# Nanobody replacements against a Nitrospirota PilZ domain-containing protein

Target sequence: MHFTIRPFRRIPLCCPVAYQVEQFEGFGMVWNVTPMGWRFSGDLPLRVGEVCSLTVTLPTHQEIYVAAAIVRWVRAEEYGVETLVIDAESREDLDQFLSEWTAEAPGADG

Starting nanobody, numbered sequentially along the chain: QVQLQESGGGLVQAGGSLRLSCAVSGSFFLGPDFDWYRQAPGKQRELVASLKGISRTTYADSVKGRFTITRDNAKNTVYLQMNSLKPEDTAVYYCHASRYTAGGGLELYEYWGQGTQVTVSS

This is the structural model for those sequences.
């Protein structure tokens, strides 16, 4: 008698993001998030292995600042990035958001 | 070679204002993190103001409401507007920039200016 609780769930989003690599700035939309990563699309091309910064405006209107995220995959104009450096306030706000959003989401009863 | 050059320091009476500038020379933008530090004689260097990303600013308690950090990307320059200056604000002010590397893994690059003196007389 075992069941598995999946520890990380991709939370669907549609949130503005600004991001920077080197001297360039791009803008786009975040499509999902986990505690450790982001999927987004945007107008500044990225390559696997690049390090960028992100500023994401959550639906709660909180600003999340990720000082360093590394590009793990690219699909067309979509990017998967892993959070490497995030300040304590942004970490706390993101974790609270994910906890509250997951508790209110209708999906797990199926 | 990337260099940071502060300007705008000087002697001012208490209650006055100064605007410090930090011009970035070189071929590229210095990433999203920019700070001002200060160091008075015999004291440790302290963080005064930070600008991270687009709009996330923080300030030391001693300067909140009096100092404002801004950036002008077109001029590749960061400013510190200092109002209601007090003798306690007397220090050498340093601009500092940092960024993480692109395309090679995670390395933090930091850049410091040489400092500009601010002296507030009572």
């Amino acid at each position: 008698m075992h069941f598995t609780i999946r520890p990380f769930r991709r939370i669907p989003l549609c949130c503005p993001v600004a991001y920077q690599v080197e001297q360039f700035e791009g803008f786009g939309m975040v499509w999902n998030v986990t505690p450790m990563g982001w999927r987004f699309s945007g107008d500044l091309p990225l390559r696997v292995g690049e390090v960028c910064s992100l500023t994401v405006t959550l639906p709660t209107h909180q600003e999340i600042y990720v000082a360093a995220a590394i590009v793990r995959w690219v699909r067309a104009e979509e990017y998967g990035v892993e959070t490497l450096v995030i300040d304590a306030e942004s970490r706390e706000d993101l974790d609270q958001f994910l906890s509250e959003w997951t508790a209110e989401a209708p999906g797990a009863d199926g | 070679q990337v260099q940071l050059q502060e300007s705008g320091g000087g002697l001012v009476q208490a209650g006055g204002s100064l605007r410090l500038s930090c011009a970035v020379s070189g071929s590229f933008f210095l990433g999203p993190d920019f700070d001002w530090y200060r160091q008075a004689p015999g004291k440790q260097r302290e963080l005064v103001a930070s600008l991270k990303g687009i709009s996330r600013t923080t300030y030391a308690d001693s300067v909140k409401g009096r100092f404002t950090i801004t950036r002008d990307n077109a001029k590749n320059t960061v400013y510190l507007q200092m109002n209601s200056l007090k003798p306690e604000d007397t220090a050498v002010y340093y601009c500092h920039a940092s960024r993480y590397t692109a395309g090679g893994g995670l390395e933090l690059y930091e850049y410091w200016g040489q400092g500009t003196q601010v002296t507030v007389s009572s």

Every structure and binding effect here is a model's prediction, presumably a reasonable guess, and none is measured.

## S55N and G103M

Binder S55 in CDR2 hydrogen-bonds to target E63, while G103 in CDR3 has no steady contact. How does this mutant compare with the parent sequence, the best design so far?

Prediction: Computed binding goes down, and no reliable pose emerges. Asparagine may fit E63 less well than serine. The parent sequence stays, as after any loss.

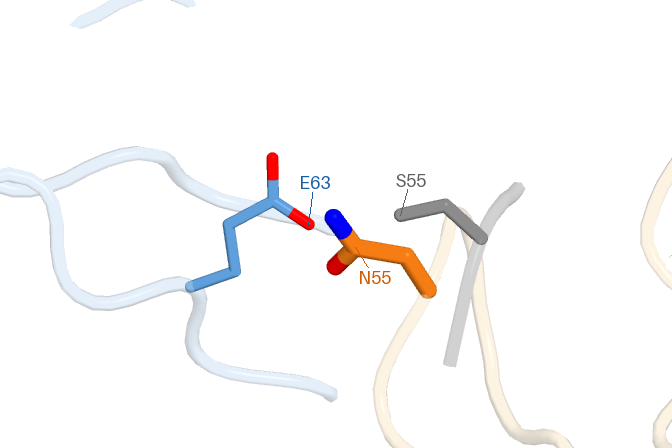
S55N beside target E63, with the old side chain gray, the new orange and target residues blue. These views use one predicted model apiece and draw its polar contacts as dashes; the description keeps to bonds found in a majority of the models.

## G31L and Y100S

Binder G31 in CDR1 grazes target Q20, and Y100 in CDR3 rests against target A67, A68 and V85. What do leucine and serine do here?

Prediction: A predicted loss, with the pose uncertain. Serine probably cannot cover that nonpolar patch, though G31L may contribute.

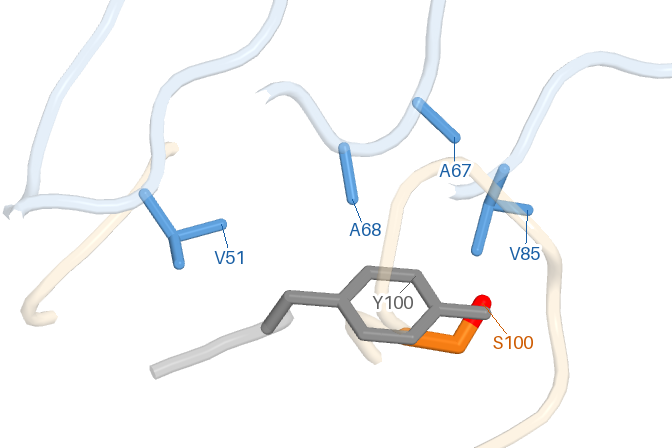
Y100S overlaid on the parent pose, with target V51, A67, A68 and V85.

## S27N and Y100V

Binder S27 in CDR1 brushes target Q23, and Y100 covers the nonpolar patch. How do asparagine and valine fare?

Prediction: They are predicted to weaken binding, leaving no trustworthy pose. Valine is hydrophobic but perhaps too short to replace the ring.

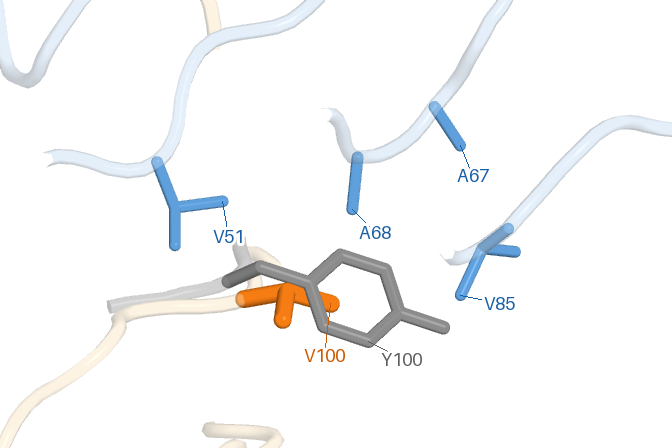
Y100V with target V51, A67, A68 and V85.

## G31L and G105L

Binder G31 skims target Q20, and G105 in CDR3 makes no lasting contact. What follows from two leucines?

Prediction: Computed binding falls, and placement is unclear. The contacts offer no explanation, but the loops may need glycine's flexibility.

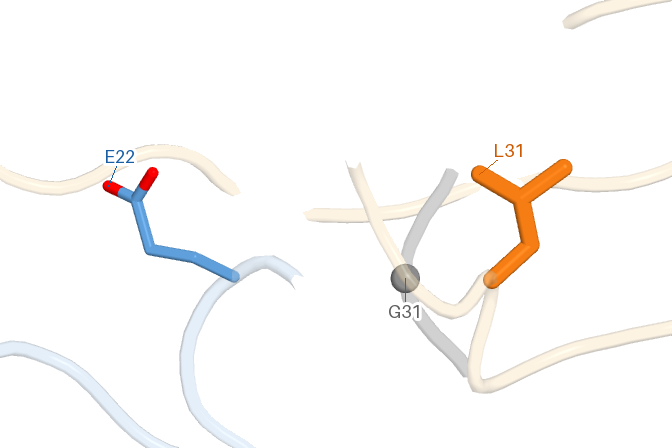
G31L near target E22.

## K52R and I54P

In CDR2, binder K52 lies against target Y65, and I54 against target T55. What happens with arginine and proline?

Prediction: The mutant gives a predicted loss and no dependable pose. Proline may distort the loop beside the target's strands, although arginine could also be responsible.

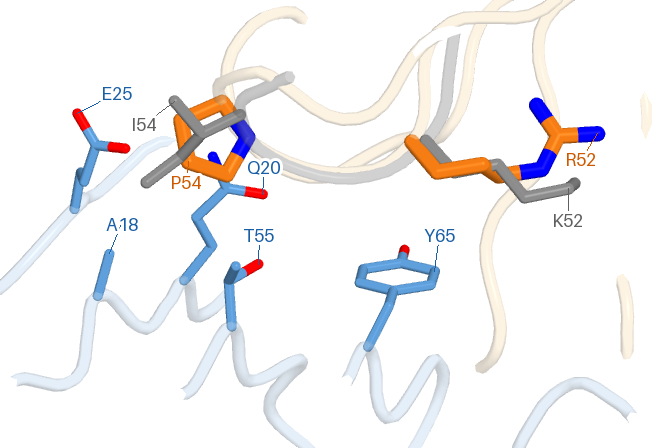
K52R and I54P with target Q20, T55 and Y65.

## Y100D and G105L

Binder Y100 meets target A67, A68 and V85, while G105 has no steady partner. What is the effect of aspartate and leucine?

Prediction: These replacements are predicted to diminish binding, with the pose unresolved. Burying a charge against nonpolar side chains is probably costly.

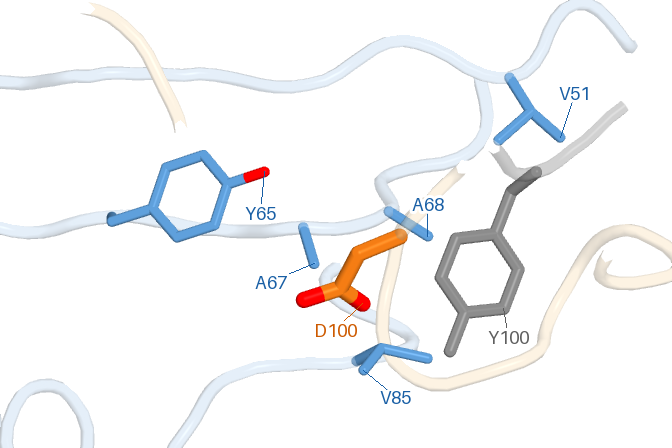
Y100D overlaid on the parent pose, with target A67, A68 and V85.

## F29K and T101R

Binder F29 in CDR1 grazes target Q20 and E22, and T101 in CDR3 grazes target V51. What do two positive charges do?

Prediction: Computed binding goes up, and this mutant becomes the parent sequence. K29 contacts target Q23, R101 forms a salt bridge with target E22, and binder L106 adds target A68. Long, basic side chains plausibly suit this polar, acidic loop.

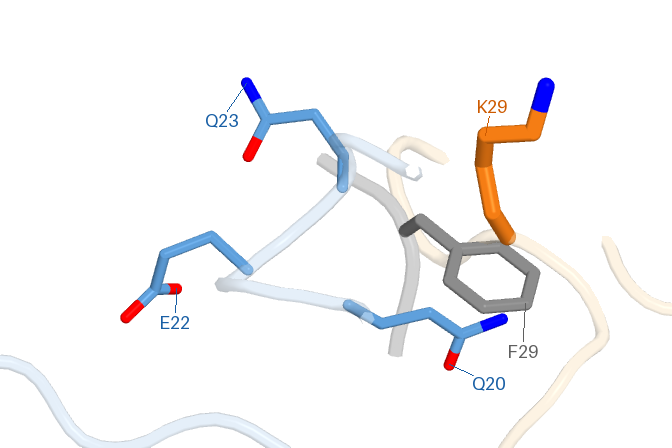
F29K with target Q20, E22 and Q23.

## K52S and R101M

Binder K52 leans on target Y65, and R101 pairs with target E22. How do uncharged replacements compare?

Prediction: A large predicted loss, without a credible pose. Serine lacks lysine's reach and methionine cannot form the salt bridge, so either could matter.

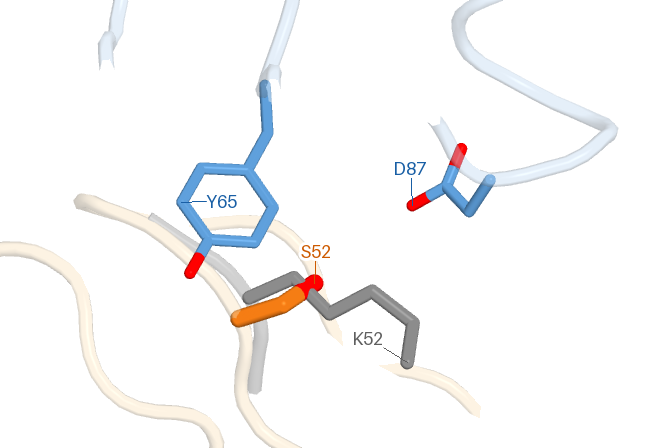
K52S with target Y65 and D87.

## Y100R and L106P

In CDR3, binder Y100 covers target A67, A68 and V85, and L106 touches target V51, A68 and L84. Where do arginine and proline lead?

Prediction: Computed binding drops sharply, and no pose is convincing. Together, the replacements probably dismantle the hydrophobic contact.

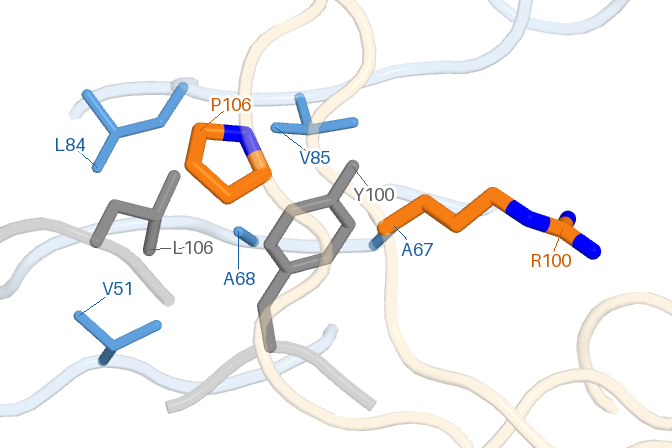
Y100R and L106P overlaid on the parent pose, with target V51, A67, A68, L84 and V85.

## K52L and I54L

Binder K52 contacts target Y65, while I54 touches target T55 and makes a backbone hydrogen bond to target E63. How does leucine serve at both?

Prediction: The pair is predicted to weaken binding. All those contacts persist, so they do not explain the loss.

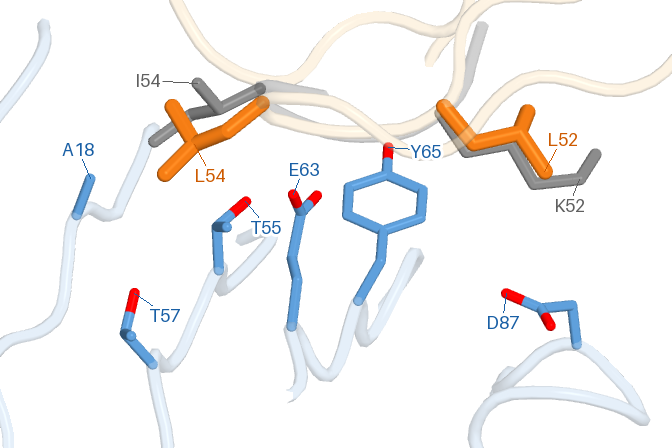
K52L and I54L with target T55, E63, Y65 and D87.

## K52L and G53D

Binder K52 rests on target Y65, and its neighbour G53 skims target T55, E63 and Y65. What do leucine and aspartate bring?

Prediction: A large predicted loss, with no reliable pose. K52L keeps its pose in the previous mutant, so aspartate is the likelier cause, perhaps crowding the strands or repelling E63.

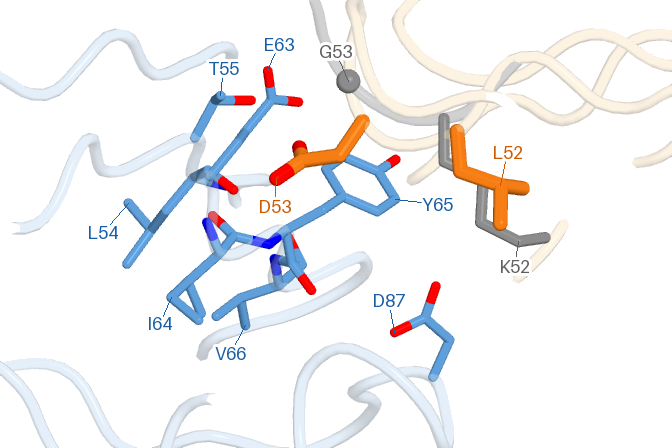
K52L and G53D overlaid on the parent pose, with target T55, E63 and Y65.

## D33I and R56K

Binder D33 in CDR1 touches and hydrogen-bonds to target Y65. R56 in CDR2 hydrogen-bonds to target S90 and the E63 backbone, and forms salt bridges with target E89 and D93. How do isoleucine and lysine compare?

Prediction: They are predicted to boost binding, and both carry forward. I33 lies against Y65 without the hydrogen bond. K56 gives up S90 but keeps the backbone bond and salt bridges, and nestles against E63. A nonpolar neighbour may suit Y65's ring, though neither replacement is isolated.

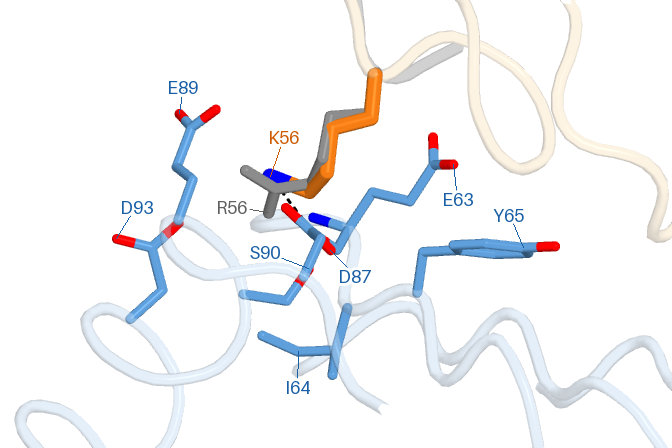
R56K with target E63, E89, S90 and D93.

## S55K and R99I

Binder S55 hydrogen-bonds to target E63 through backbone and side chain, and R99 in CDR3 bonds to the target's E22 backbone. What changes with lysine and isoleucine?

Prediction: Computed binding falls steeply, leaving the pose in doubt. Lysine may be too long for serine's place, and isoleucine's side chain cannot hydrogen-bond.

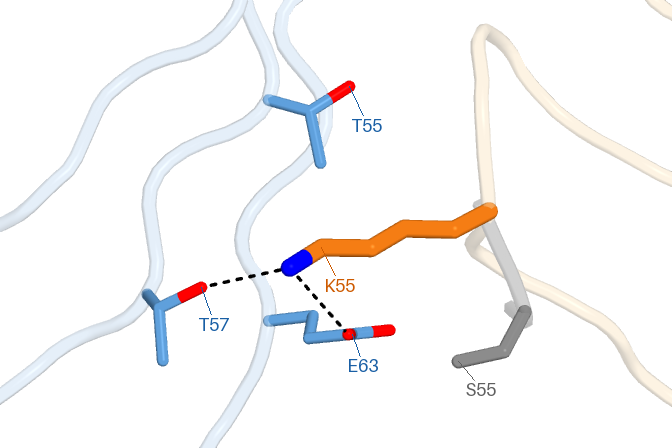
S55K with target T55, T57 and E63.

## L30Y and S55Y

Binder L30 in CDR1 touches target F27 and makes a backbone hydrogen bond to target Q20, while S55 bonds to target E63. What do two tyrosines do?

Prediction: The result is a predicted loss. Y30 contacts target E25 instead, and Y55 lies against target T55 and E63 and bonds to target T57. Binder R99 gains a salt bridge with target E22, but both S55 and I54 positions lose their E63 bonds, suggesting that bulk displaces CDR2.

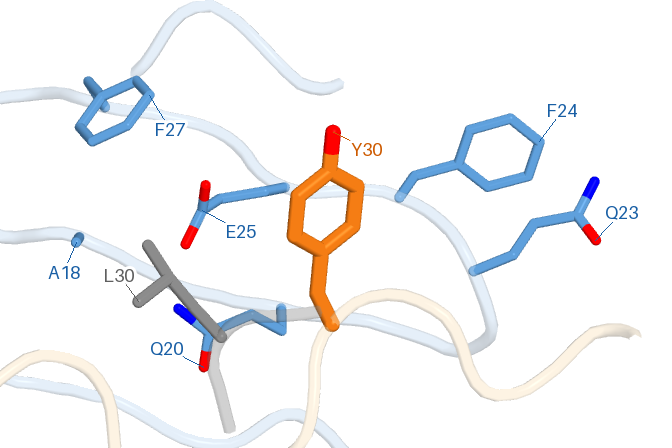
L30Y with target Q20, E25 and F27.

## P32A and Y109L

Binder P32 in CDR1 brushes target Q20 and Y65, and Y109 in CDR3 has no steady contact. How do alanine and leucine fare?

Prediction: A predicted gain makes this the parent sequence. Neither residue adds contacts. Binder R99 trades its bond to the target's E22 backbone for the salt bridge R101 held, and binder S27 leaves target Q23. The contacts do not clearly explain the gain.

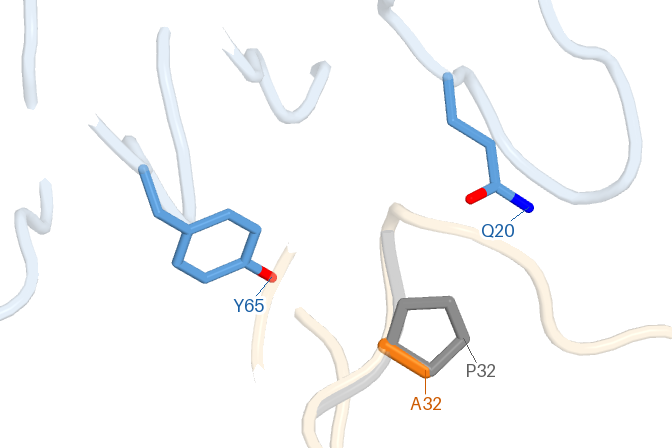
P32A with target Q20 and Y65.

## G53D and Y100L

Binder G53 grazes target T55, E63 and Y65, and Y100 covers target A67, A68 and V85. What comes of aspartate and leucine?

Prediction: They are predicted to diminish binding greatly, with no settled pose. G53D appears in an earlier large loss, so leucine's share is unclear.

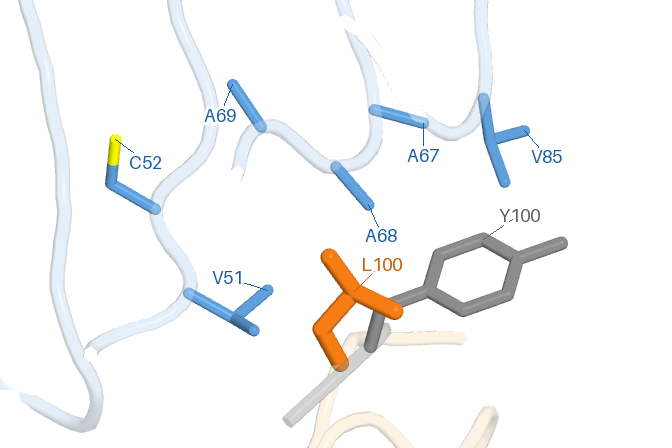
Y100L overlaid on the parent pose, with target A67, A68 and V85.

## A32F and L106W

Binder A32 skims target Q20 and Y65, while L106 sits against target V51, A68 and L84. What is the effect of aromatic rings?

Prediction: Computed binding goes far down. F32 only grazes Y65, and W106 exchanges A68 for target V85. Either ring may be too bulky for its place.

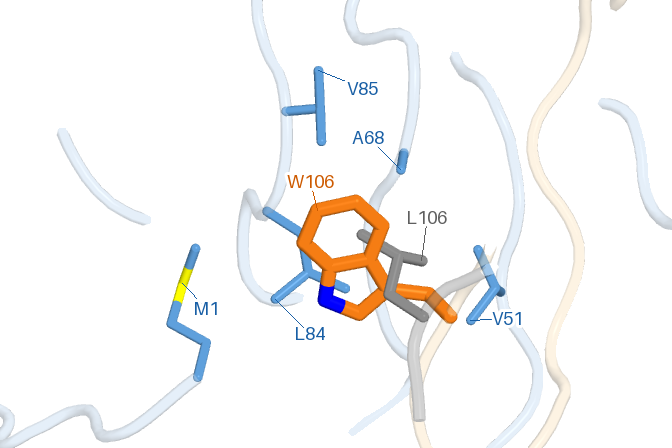
L106W with target V51, A68, L84 and V85.

## L30P and R99H

Binder L30 makes a backbone hydrogen bond to target Q20, and R99 forms a salt bridge with target E22. How do proline and histidine compare?

Prediction: This mutant is predicted to strengthen binding and becomes the parent sequence. P30 fits against target Q20, Q23 and E25, though binder positions 30 and 31 lose their backbone bonds to Q20. H99 hardly reaches E22, whose salt bridge passes to binder K29. Proline may hold CDR1 in a favorable shape.

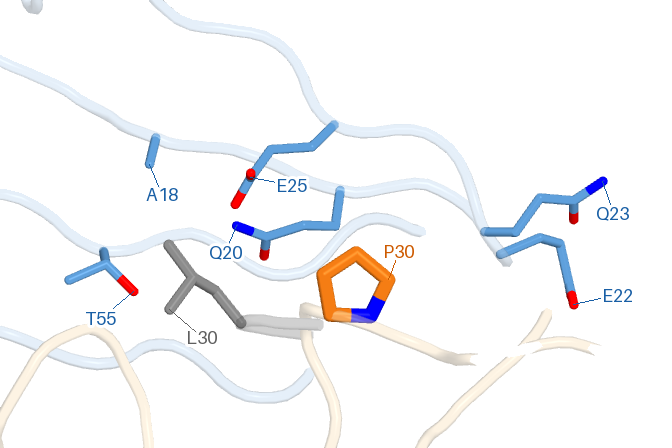
L30P with target Q20, E22, Q23 and E25.

## T58R and A102L

Binder T58 in CDR2 has no steady contact, and A102 in CDR3 touches target V51. What do arginine and leucine do?

Prediction: A large predicted loss, so the parent sequence stands. R58 finds no partner and L102 still touches V51. Binder K56 gains target Y65, but I54 and S55 lose their backbone bonds to target E63, suggesting that CDR2 shifts.

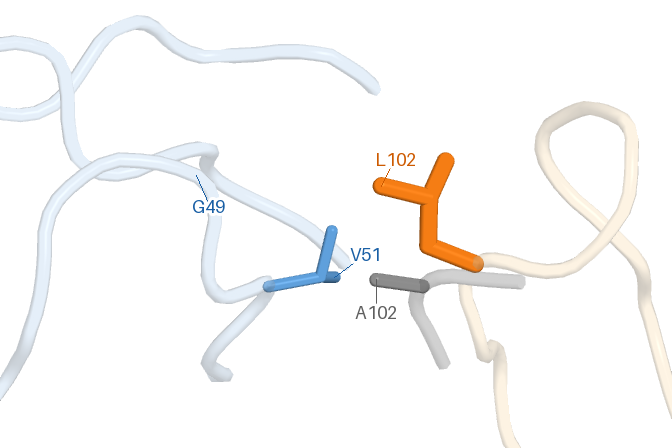
A102L with target G49 and V51.

## What the predictions favor

The best design carries F29K, L30P, P32A, D33I, R56K, R99H, T101R and Y109L. Its computed binding is far above the start's, and its interface is confidently modelled.

Final sequence: QVQLQESGGGLVQAGGSLRLSCAVSGSFKPGAIFDWYRQAPGKQRELVASLKGISKTTYADSVKGRFTITRDNAKNTVYLQMNSLKPEDTAVYYCHASHYRAGGGLELLEYWGQGTQVTVSS

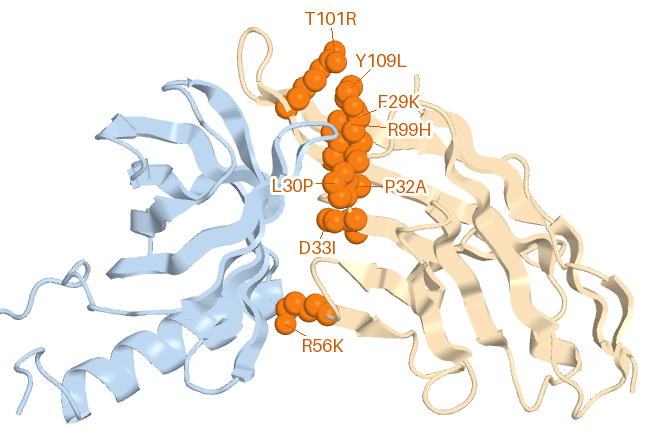
The final complex, with the target pale blue, the binder pale orange and replaced side chains as orange spheres.

Because replacements come in pairs, each preference is an inference. The predictions favor binder Y100, L106 and a small A102 over the target's nonpolar V51, A67, A68, L84 and V85. Along the strands, they favor G53, I54 and S55, with backbone bonds to target E63 intact, and I33 and K52 against target Y65, which also bonds to the binder's G31 backbone.

Around the edges, the favored design sets binder K29, K52 and K56 opposite target E22, D87 and E89 respectively, and a compact P30 against target Q20, Q23 and E25.

The predictions argue against replacing Y100 with smaller or charged residues, swapping out the glycines at 31, 53 and 105, or adding bulk at binder positions 32, 55, 102 and 106.